Biochemist: The target is an MmcQ-like protein from Lactiplantibacillus: MTEKELIQLVLDQTDGELSFPFNRPGQKSTVIFSVIKHRSNHKIIAMVYTQKGQVLIDVKLTPAQNDELRLSAGVEPGYHMNNRYWTTIKVNDTVVSHTELTNIILESARLTR

The starting antibody Fv is: VH: EVQLVQSGAEVKKPGASVKVSCKASGYDSTNGLVYWVRQAPGQGLEWIGEISRSLGRTNFNEKFKSRATLTVDTSTSTAYLELSSLRSEDTAVYYCARMTLRSYWGQGTLVTVSS VL: DIQMTQSPSSLSASVGDRVTITCKASQNIGRHLAWFQQKPGKAPKGLIYSAKKLFSGVPSRFSGSGSGTDFTLTISSLQPEDFATYYCQQNYNYPYTFGQGTKVEIK

Co-folded model of the target and the binder:
């Protein structure tokens, strides 16, 4: 799964809109963060980026959900976000299925409504 | 390390139900996605479904969806597969599994369906 | 359903041989492929997830490659404990189907 495919998956599954609030015009950052927010309340549903050749997604889950899911290979405490609630998934280097990833994205959208 | 221990072998008549248990023990025994797979005698592996306690979700192979129920009892760290309206083609070894950084599998439960 | 087809269905090999098993998906599954080993009378054991990543505790002689539709499991130097049946499984979309298996036997 490419970064573009992952962004499209989030957009197709949610009411989200894409923005780049951490990447300004011009040349500064080596990592581009694709931030998908609810159209209605502007809360972040997911953040998609590539780091060290890995396609990554940050999602918001409850602490109990994070405790369960972080046992899975390739699911870790959130990078760049409050890791009590935010979890990073290495989408090409995980035991998490494509369908389960979709369900996790939907749950993040639900929790951020 | 996690250990998954399944209930013992069962013999059932066609039309009956069976409930297979899968108890997790060990340091990190209560969490994770639980996977169910079966294997008919001399045949390959067939995915039945999965349950996530924390997401409150179950997902099934459509083949089993009308007859299968997956549950978790968190007080006993035990997952259950219940399969109803049994047929002779349901004769198989049933496995539970968890996939973390390691692959954990129960020892298997033979369910025999015969008249 | 996504069909997974393994080749060969069986092979004979000697200790020390390099063994290659292939798995083909009926549609693009990205890297959502796992490999399992099963010995007679035993539960399966996970070897590889995400096409190329070893489960913890799996010997480094096992490796996986591929993406999309074509995948390969390689055992670089076959050991006596590696005689078993090997299954691929996709976890891209429900149901998570297995290949038919490849039996690796002593020559």
């Amino acid at each position: 799964m490419t970064e573009k495919e992952l962004i499209q998956l989030v957009l197709d599954q949610t009411d989200g809109e894409l923005s780049f609030p951490f990447n300004r015009p011009g040349q500064k950052s080596t990592v581009i963060f694709s931030v998908i927010k609810h159209r209605s309340n502007h809360k972040i549903i997911a953040m998609v980026y590539t780091q060290k050749g890995q396609v990554l997604i940050d999602v918001k889950l409850t602490p109990a959900q994070n405790d369960e899911l972080r046992l899975s290979a390739g699911v870790e405490p959130g990078y760049h976000m409050n890791n009590r609630y935010w979890t990073t998934i290495k989408v090409n280097d995980t035991v998490v299925s494509h369908t389960e990833l979709t369900n996790i994205i939907l749950e993040s959208a639900r929790l951020t409504r | 390390e996690v250990q998954l221990v399944q209930s013992g072998a069962e013999v059932k008549k066609p039309g009956a139900s069976v409930k297979v248990s899968c108890k997790a023990s060990g340091y990190d025994s209560t969490n994770g996605l639980v996977y169910w797979v079966r294997q008919a005698p001399g045949q390959g592996l067939e995915w039945i479904g999965e349950i996530s306690r924390s997401l409150g979700r179950t997902n099934f192979n459509e083949k089993f969806k009308s007859r299968a129920t997956l549950t978790v009892d968190t007080s006993t760290s035990t997952a259950y597969l219940e399969l109803s309206s049994l047929r002779s083609e349901d004769t198989a070894v049933y496995y539970c599994a968890r996939m973390t950084l390691r692959s954990y599998w129960g020892q298997g439960t033979l369910v025999t369906v015969s008249s | 359903d996504i069909q997974m087809t393994q080749s060969p269905s069986s092979l004979s090999a000697s200790v020390g041989d390099r063994v290659t098993i292939t798995c083909k998906a009926s549609q693009n599954i990205g890297r959502h492929l796992a490999w399992f080993q099963q010995k007679p009378g035993k539960a399966p054991k996970g070897l590889i997830y995400s096409a190329k990543k070893l489960f913890s505790g799996v010997p480094s002689r096992f490796s996986g490659s591929g993406s999309g539709t074509d995948f390969t499991l390689t055992i670089s130097s076959l050991q006596p404990e590696d005689f078993a049946t090997y299954y691929c499984q996709q976890n891209y979309n429900y149901p998570y189907t297995f290949g038919q298996g490849t039996k690796v036997e002593i020559k």

Where do they meet?

Structural biologist: All structures and binding effects here are computed, not measured. Numbering runs sequentially along each chain; antibody residues are labelled heavy or light, and the rest are the target's. The heavy chain meets helical residues including Glu68, Leu71, Asn103 and Glu107. The light chain follows the loop from Asn92 to Ser97 into the helix at His98 and Thr99.

Biochemist: The first trial is heavy T100I + light N91F + light N93L. Heavy Thr100 touches Leu71, light Asn91 touches Ser97 and hydrogen-bonds to the Val95 and His98 backbones, and light Asn93 bonds to Thr99. What happens to affinity?

Structural biologist: Predicted affinity falls sharply, and no reliable pose emerges. Losing polar side chains may be responsible, but no single mutation can be blamed.

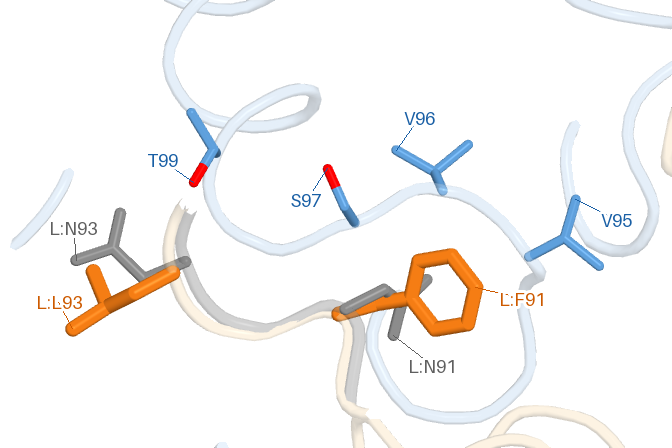
Light N91F + N93L overlaid on the parent's pose near Val95, Val96, Ser97 and Thr99, with old side chains gray, new ones orange and target residues blue. Only one of the repeated predictions is pictured each time, with dashes for its possible hydrogen bonds; a bond that most other predictions lack is treated as absent in the text.

Biochemist: Light Tyr92 rests against His98, and its backbone hydrogen-bonds to Thr99. Is light Y92K likely to strengthen binding?

Structural biologist: No, it is predicted to weaken it greatly. The variant cannot be placed confidently; perhaps flexible lysine cannot replace a ring against His98.

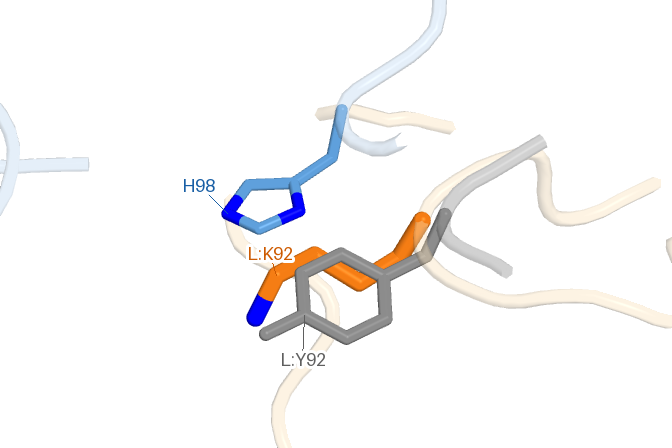
Light Y92K beside target His98.

Biochemist: Heavy Met99 contacts Val95. Does heavy M99D match, exceed or fall short of the parent sequence?

Structural biologist: It exceeds it in predicted binding and is carried forward. Aspartate still touches Val95, and light His32 gains a hydrogen bond to the His98 backbone. The benefit may be indirect, since the local contact doesn't explain it.

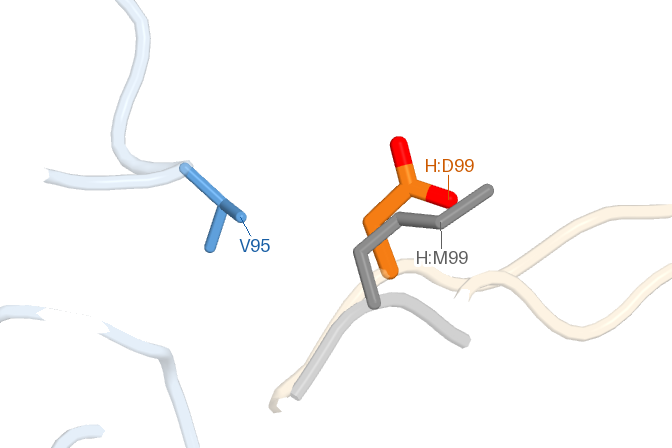
Heavy M99D beside target Val95.

Biochemist: Light His32, in CDR-L1, now both touches and bonds to His98. Would light H32Y mature affinity?

Structural biologist: Yes, computed affinity improves, and it joins the parent sequence. Tyrosine spans Met1, Ser97 and His98. That broader packing apparently outweighs the hydrogen bonds to His98 lost here and at light Tyr92.

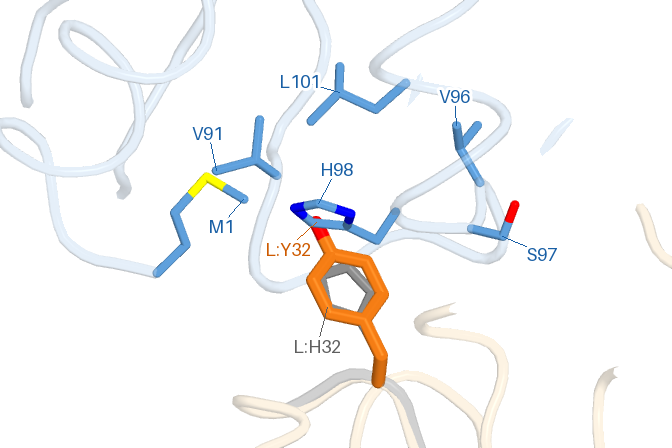
Light H32Y among target Met1, Ser97 and His98.

Biochemist: Next is heavy N31H + heavy L101I + light S50K. Heavy Asn31 grazes Glu68, heavy Leu101 touches Ala73, and light Ser50 bonds to the Asn92 backbone beside Asp93. True or false: binding stays about equal?

Structural biologist: True, as modelled, so the parent sequence stays. The new histidine contacts Glu68, isoleucine keeps Ala73, and lysine bonds to the Val91 and Val96 backbones. Losses, including light Arg31's salt bridge to Asp93, may cancel those gains.

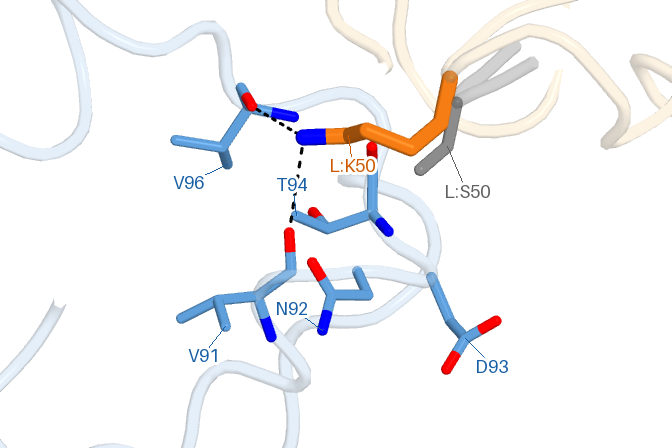
Light S50K near target Val91, Asn92, Asp93, Thr94 and Val96.

Biochemist: Take heavy S52G + light Y92H + light N93D. Heavy Ser52 and light Asn93 only brush Glu100 and Thr99, respectively, while light Tyr92 holds His98 and Thr99. Keep or toss?

Structural biologist: Toss; predicted binding worsens. The light-chain contacts persist, but bonds to Glu68 shift from heavy Gly32 and heavy Arg98 to heavy Arg53 and heavy Ser54. That may be a poor trade, as it costs a salt bridge.

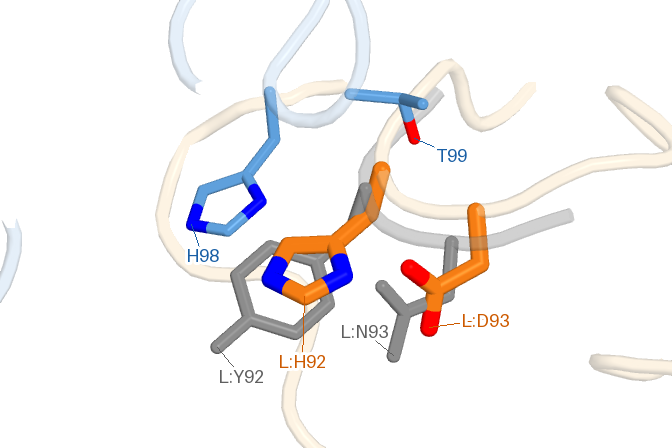
Light Y92H + N93D beside target His98 and Thr99.

Biochemist: Heavy Arg57, in CDR-H2, hydrogen-bonds to Asn103. What does heavy R57N do to affinity?

Structural biologist: It leaves predicted affinity about level and isn't adopted. Asparagine touches Asn103 without the bond. Possibly in compensation, heavy Leu55 reaches Ile104 and light Tyr94 bonds to Thr99.

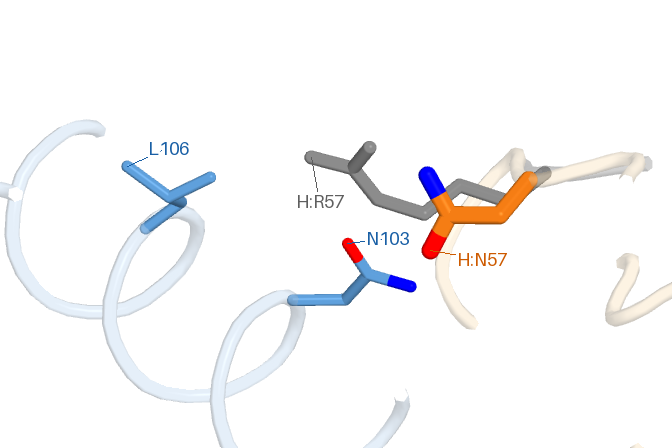
Heavy R57N near target Asn103 and Leu106.

Biochemist: Light Ser50, in CDR-L2, still bonds to Asn92 and lies against Asp93. Is light S50E likely to strengthen binding?

Structural biologist: No, expect much weaker binding, with no dependable pose. Repulsion from Asp93 seems likelier than size alone, since lysine is tolerated here in combination.

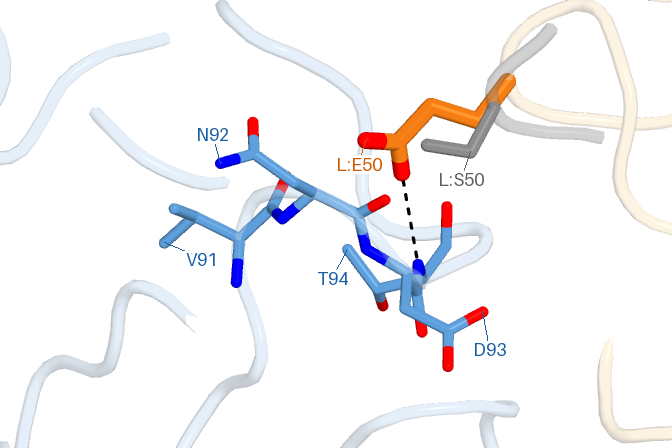
Light S50E near target Asn92 and Asp93.

Biochemist: In heavy S29H + L33Y + R57G, the original serine skims Glu68, leucine touches Glu100, and arginine bonds to Asn103. How does the variant compare with the parent sequence?

Structural biologist: Its computed binding falls far short. Tyrosine keeps Glu100, but neither histidine nor glycine makes lasting contact. Heavy Arg98 loses its Glu68 salt bridge and heavy Thr100 its backbone bond to Ala73, suggesting that the combination unsettles CDR-H3.

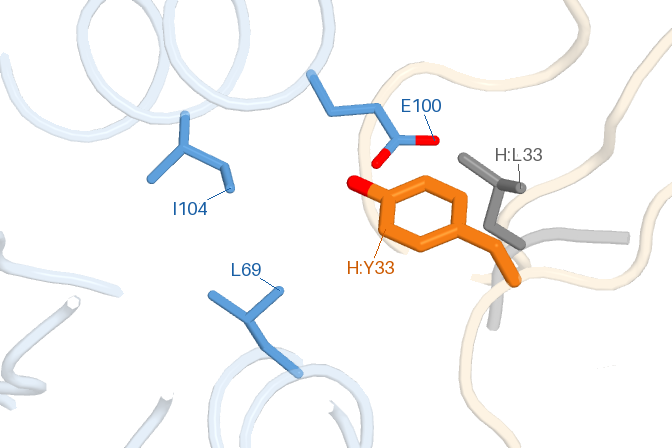
Heavy L33Y near target Leu69, Glu100 and Ile104.

Biochemist: Heavy R98G replaces the arginine paired with Glu68. Would that mature affinity?

Structural biologist: No, it severely erodes predicted affinity. Glycine makes no stable contact, and the backbone bonds from heavy Gly32 to Glu68 and heavy Thr100 to Ala73 disappear. Arginine probably supports the neighboring loops as well as pairing charges.

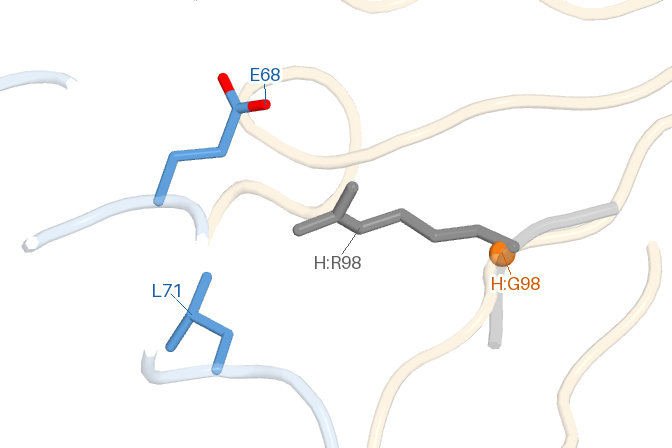
Heavy R98G near target Glu68 and Leu71.

Biochemist: Light Tyr32 covers Met1, Ser97 and His98. True or false: light Y32Q binds about as well?

Structural biologist: False; modelled binding is far worse. Glutamine touches His98 and bonds to its backbone, but gives up Met1 and Ser97. Coverage seems to matter more here than a hydrogen bond.

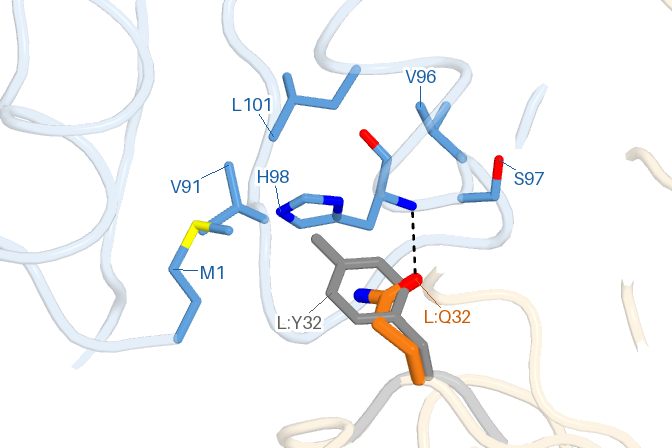
Light Y32Q among target Met1, Ser97 and His98.

Biochemist: Heavy R57I replaces the arginine bonded to Asn103. Keep or toss?

Structural biologist: Toss; expected binding drops. Isoleucine touches Asn103 much as asparagine does, so the contacts don't explain their difference. A polar side chain may suit this spot better than a branched hydrocarbon.

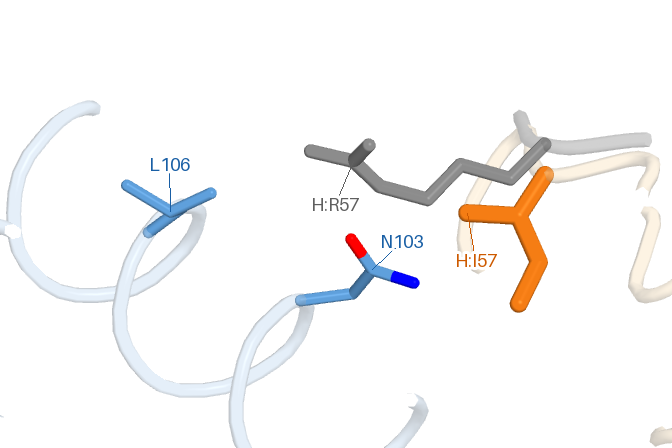
Heavy R57I near target Asn103 and Leu106.

Biochemist: Light Y32M swaps the ring against Met1, Ser97 and His98 for methionine. What does that do to affinity?

Structural biologist: It greatly reduces predicted affinity. Of those contacts only His98 remains, and hydrogen bonds rearrange elsewhere. A flexible hydrophobic chain apparently cannot stand in for a broad, flat ring.

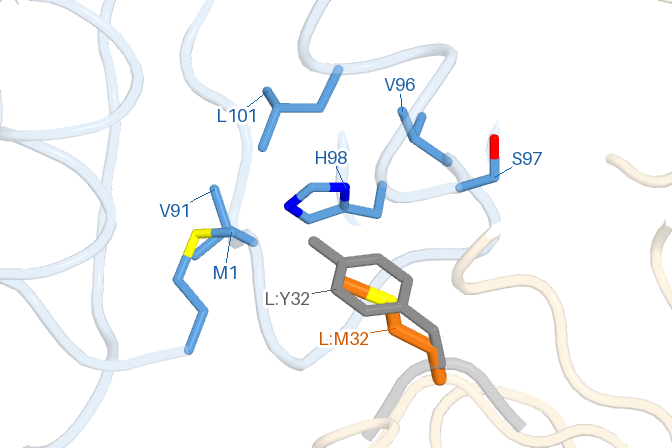
Light Y32M among target Met1, Ser97 and His98.

Biochemist: Light Tyr49, a framework residue, lies across Ala73, Thr94 and Val95. Is light Y49V likely to strengthen binding?

Structural biologist: No, computed binding is much weaker. Valine misses Ala73, and light Arg31 loses its bonds to Asn92 and Asp93. Tyrosine's reach probably ties the two target loops to the antibody.

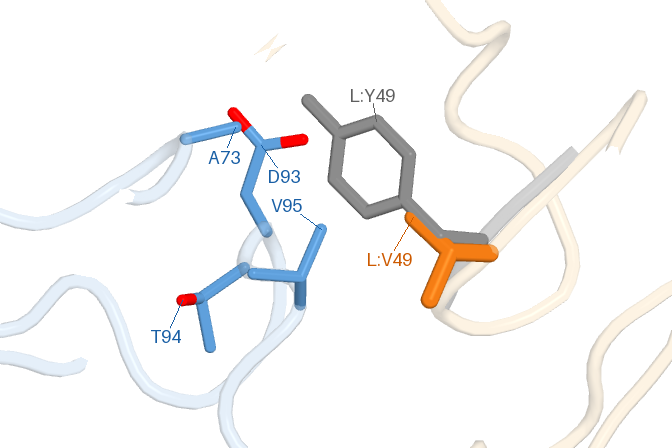
Light Y49V near target Ala73, Asp93, Thr94 and Val95.

Biochemist: Consider heavy R57N + heavy D99E + light Y32K. The outgoing arginine bonds to Asn103, aspartate touches Val95, and tyrosine covers Met1, Ser97 and His98. Does binding hold, rise or fall short?

Structural biologist: It is predicted to fall far short. The new heavy residues hardly reach the target. Lysine bonds to the Val91 and Val96 backbones but abandons Met1 and Ser97. That fits a need for the ring, though this trial doesn't isolate it.

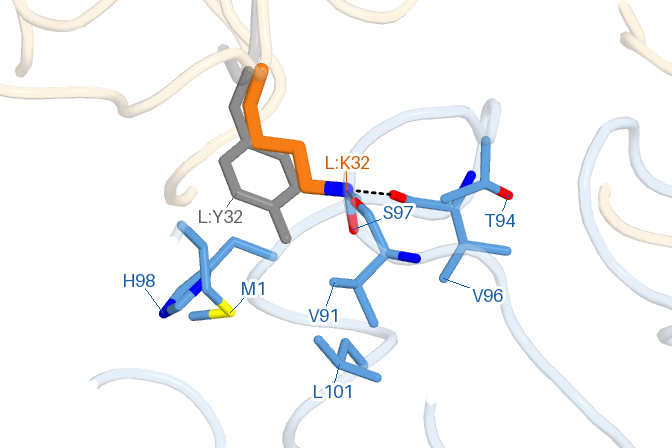
Light Y32K among target Met1, Val91, Val96, Ser97 and His98.

Biochemist: Take heavy L55F + light Y32F + light Y96H. Heavy Leu55 touches Glu107, light Tyr32 covers Met1, Ser97 and His98, and light Tyr96 bonds to Ser97. Would this mature affinity?

Structural biologist: Yes, predicted affinity improves, and all three are kept. Heavy Phe55 spreads over Leu61, Gln65, Ile104 and Glu107. Light Phe32 preserves the ring's contacts, light His96 bonds to Thr99, and light Tyr94 gains a bond to Asn103. Wider packing and new bonds may both help, but their shares can't be separated.

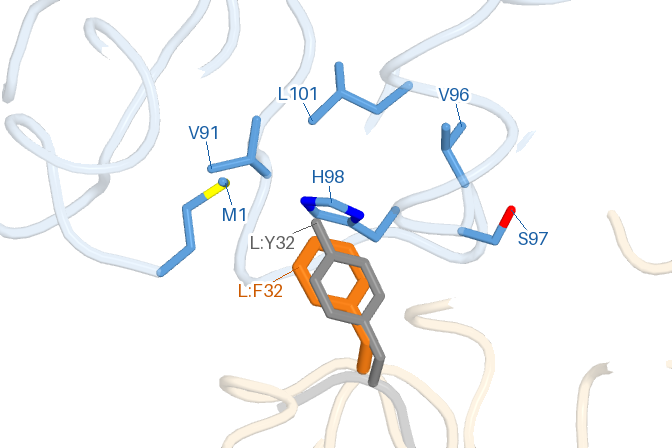
Light Y32F among target Met1, Ser97 and His98.

Biochemist: Which design is best overall?

Structural biologist: That one, with far better predicted binding than the start and a confidently modelled interface. It carries heavy L55F + M99D and light H32F + Y96H: VH: EVQLVQSGAEVKKPGASVKVSCKASGYDSTNGLVYWVRQAPGQGLEWIGEISRSFGRTNFNEKFKSRATLTVDTSTSTAYLELSSLRSEDTAVYYCARDTLRSYWGQGTLVTVSS VL: DIQMTQSPSSLSASVGDRVTITCKASQNIGRFLAWFQQKPGKAPKGLIYSAKKLFSGVPSRFSGSGSGTDFTLTISSLQPEDFATYYCQQNYNYPHTFGQGTKVEIK

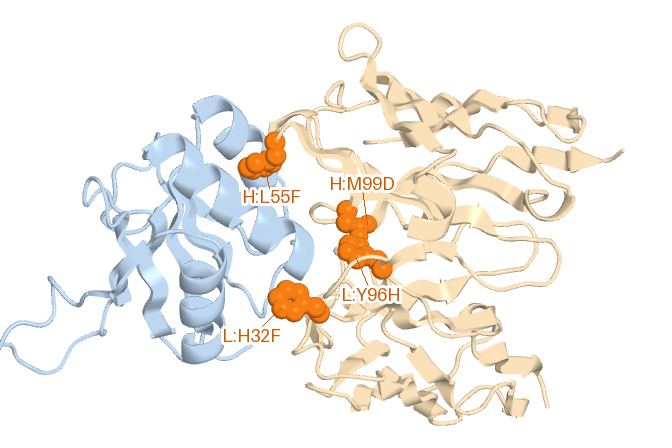
The final complex, with the target pale blue, the antibody pale orange and side chains differing from the start as orange spheres.

Biochemist: What does this target want from a binder?

Structural biologist: The predictions favor aromatic surfaces: tyrosine or phenylalanine at light 32 over Met1, Ser97 and His98, light Tyr49 across Ala73, Thr94 and Val95, and light Tyr92 against His98. They also favor heavy Arg98 paired with Glu68, and aspartate over methionine at heavy 99, although it has no clear contact in the final complex. Heavy Phe55 and light His96 are supported only in combination. Heavy 57 accepts polar arginine or asparagine better than isoleucine.

The predictions argue against replacing those light-chain rings with nonaromatic side chains, putting glutamate at light 50 beside Asp93, or sacrificing the Glu68 salt bridge. At light 32 especially, they favor broad packing over an extra hydrogen bond.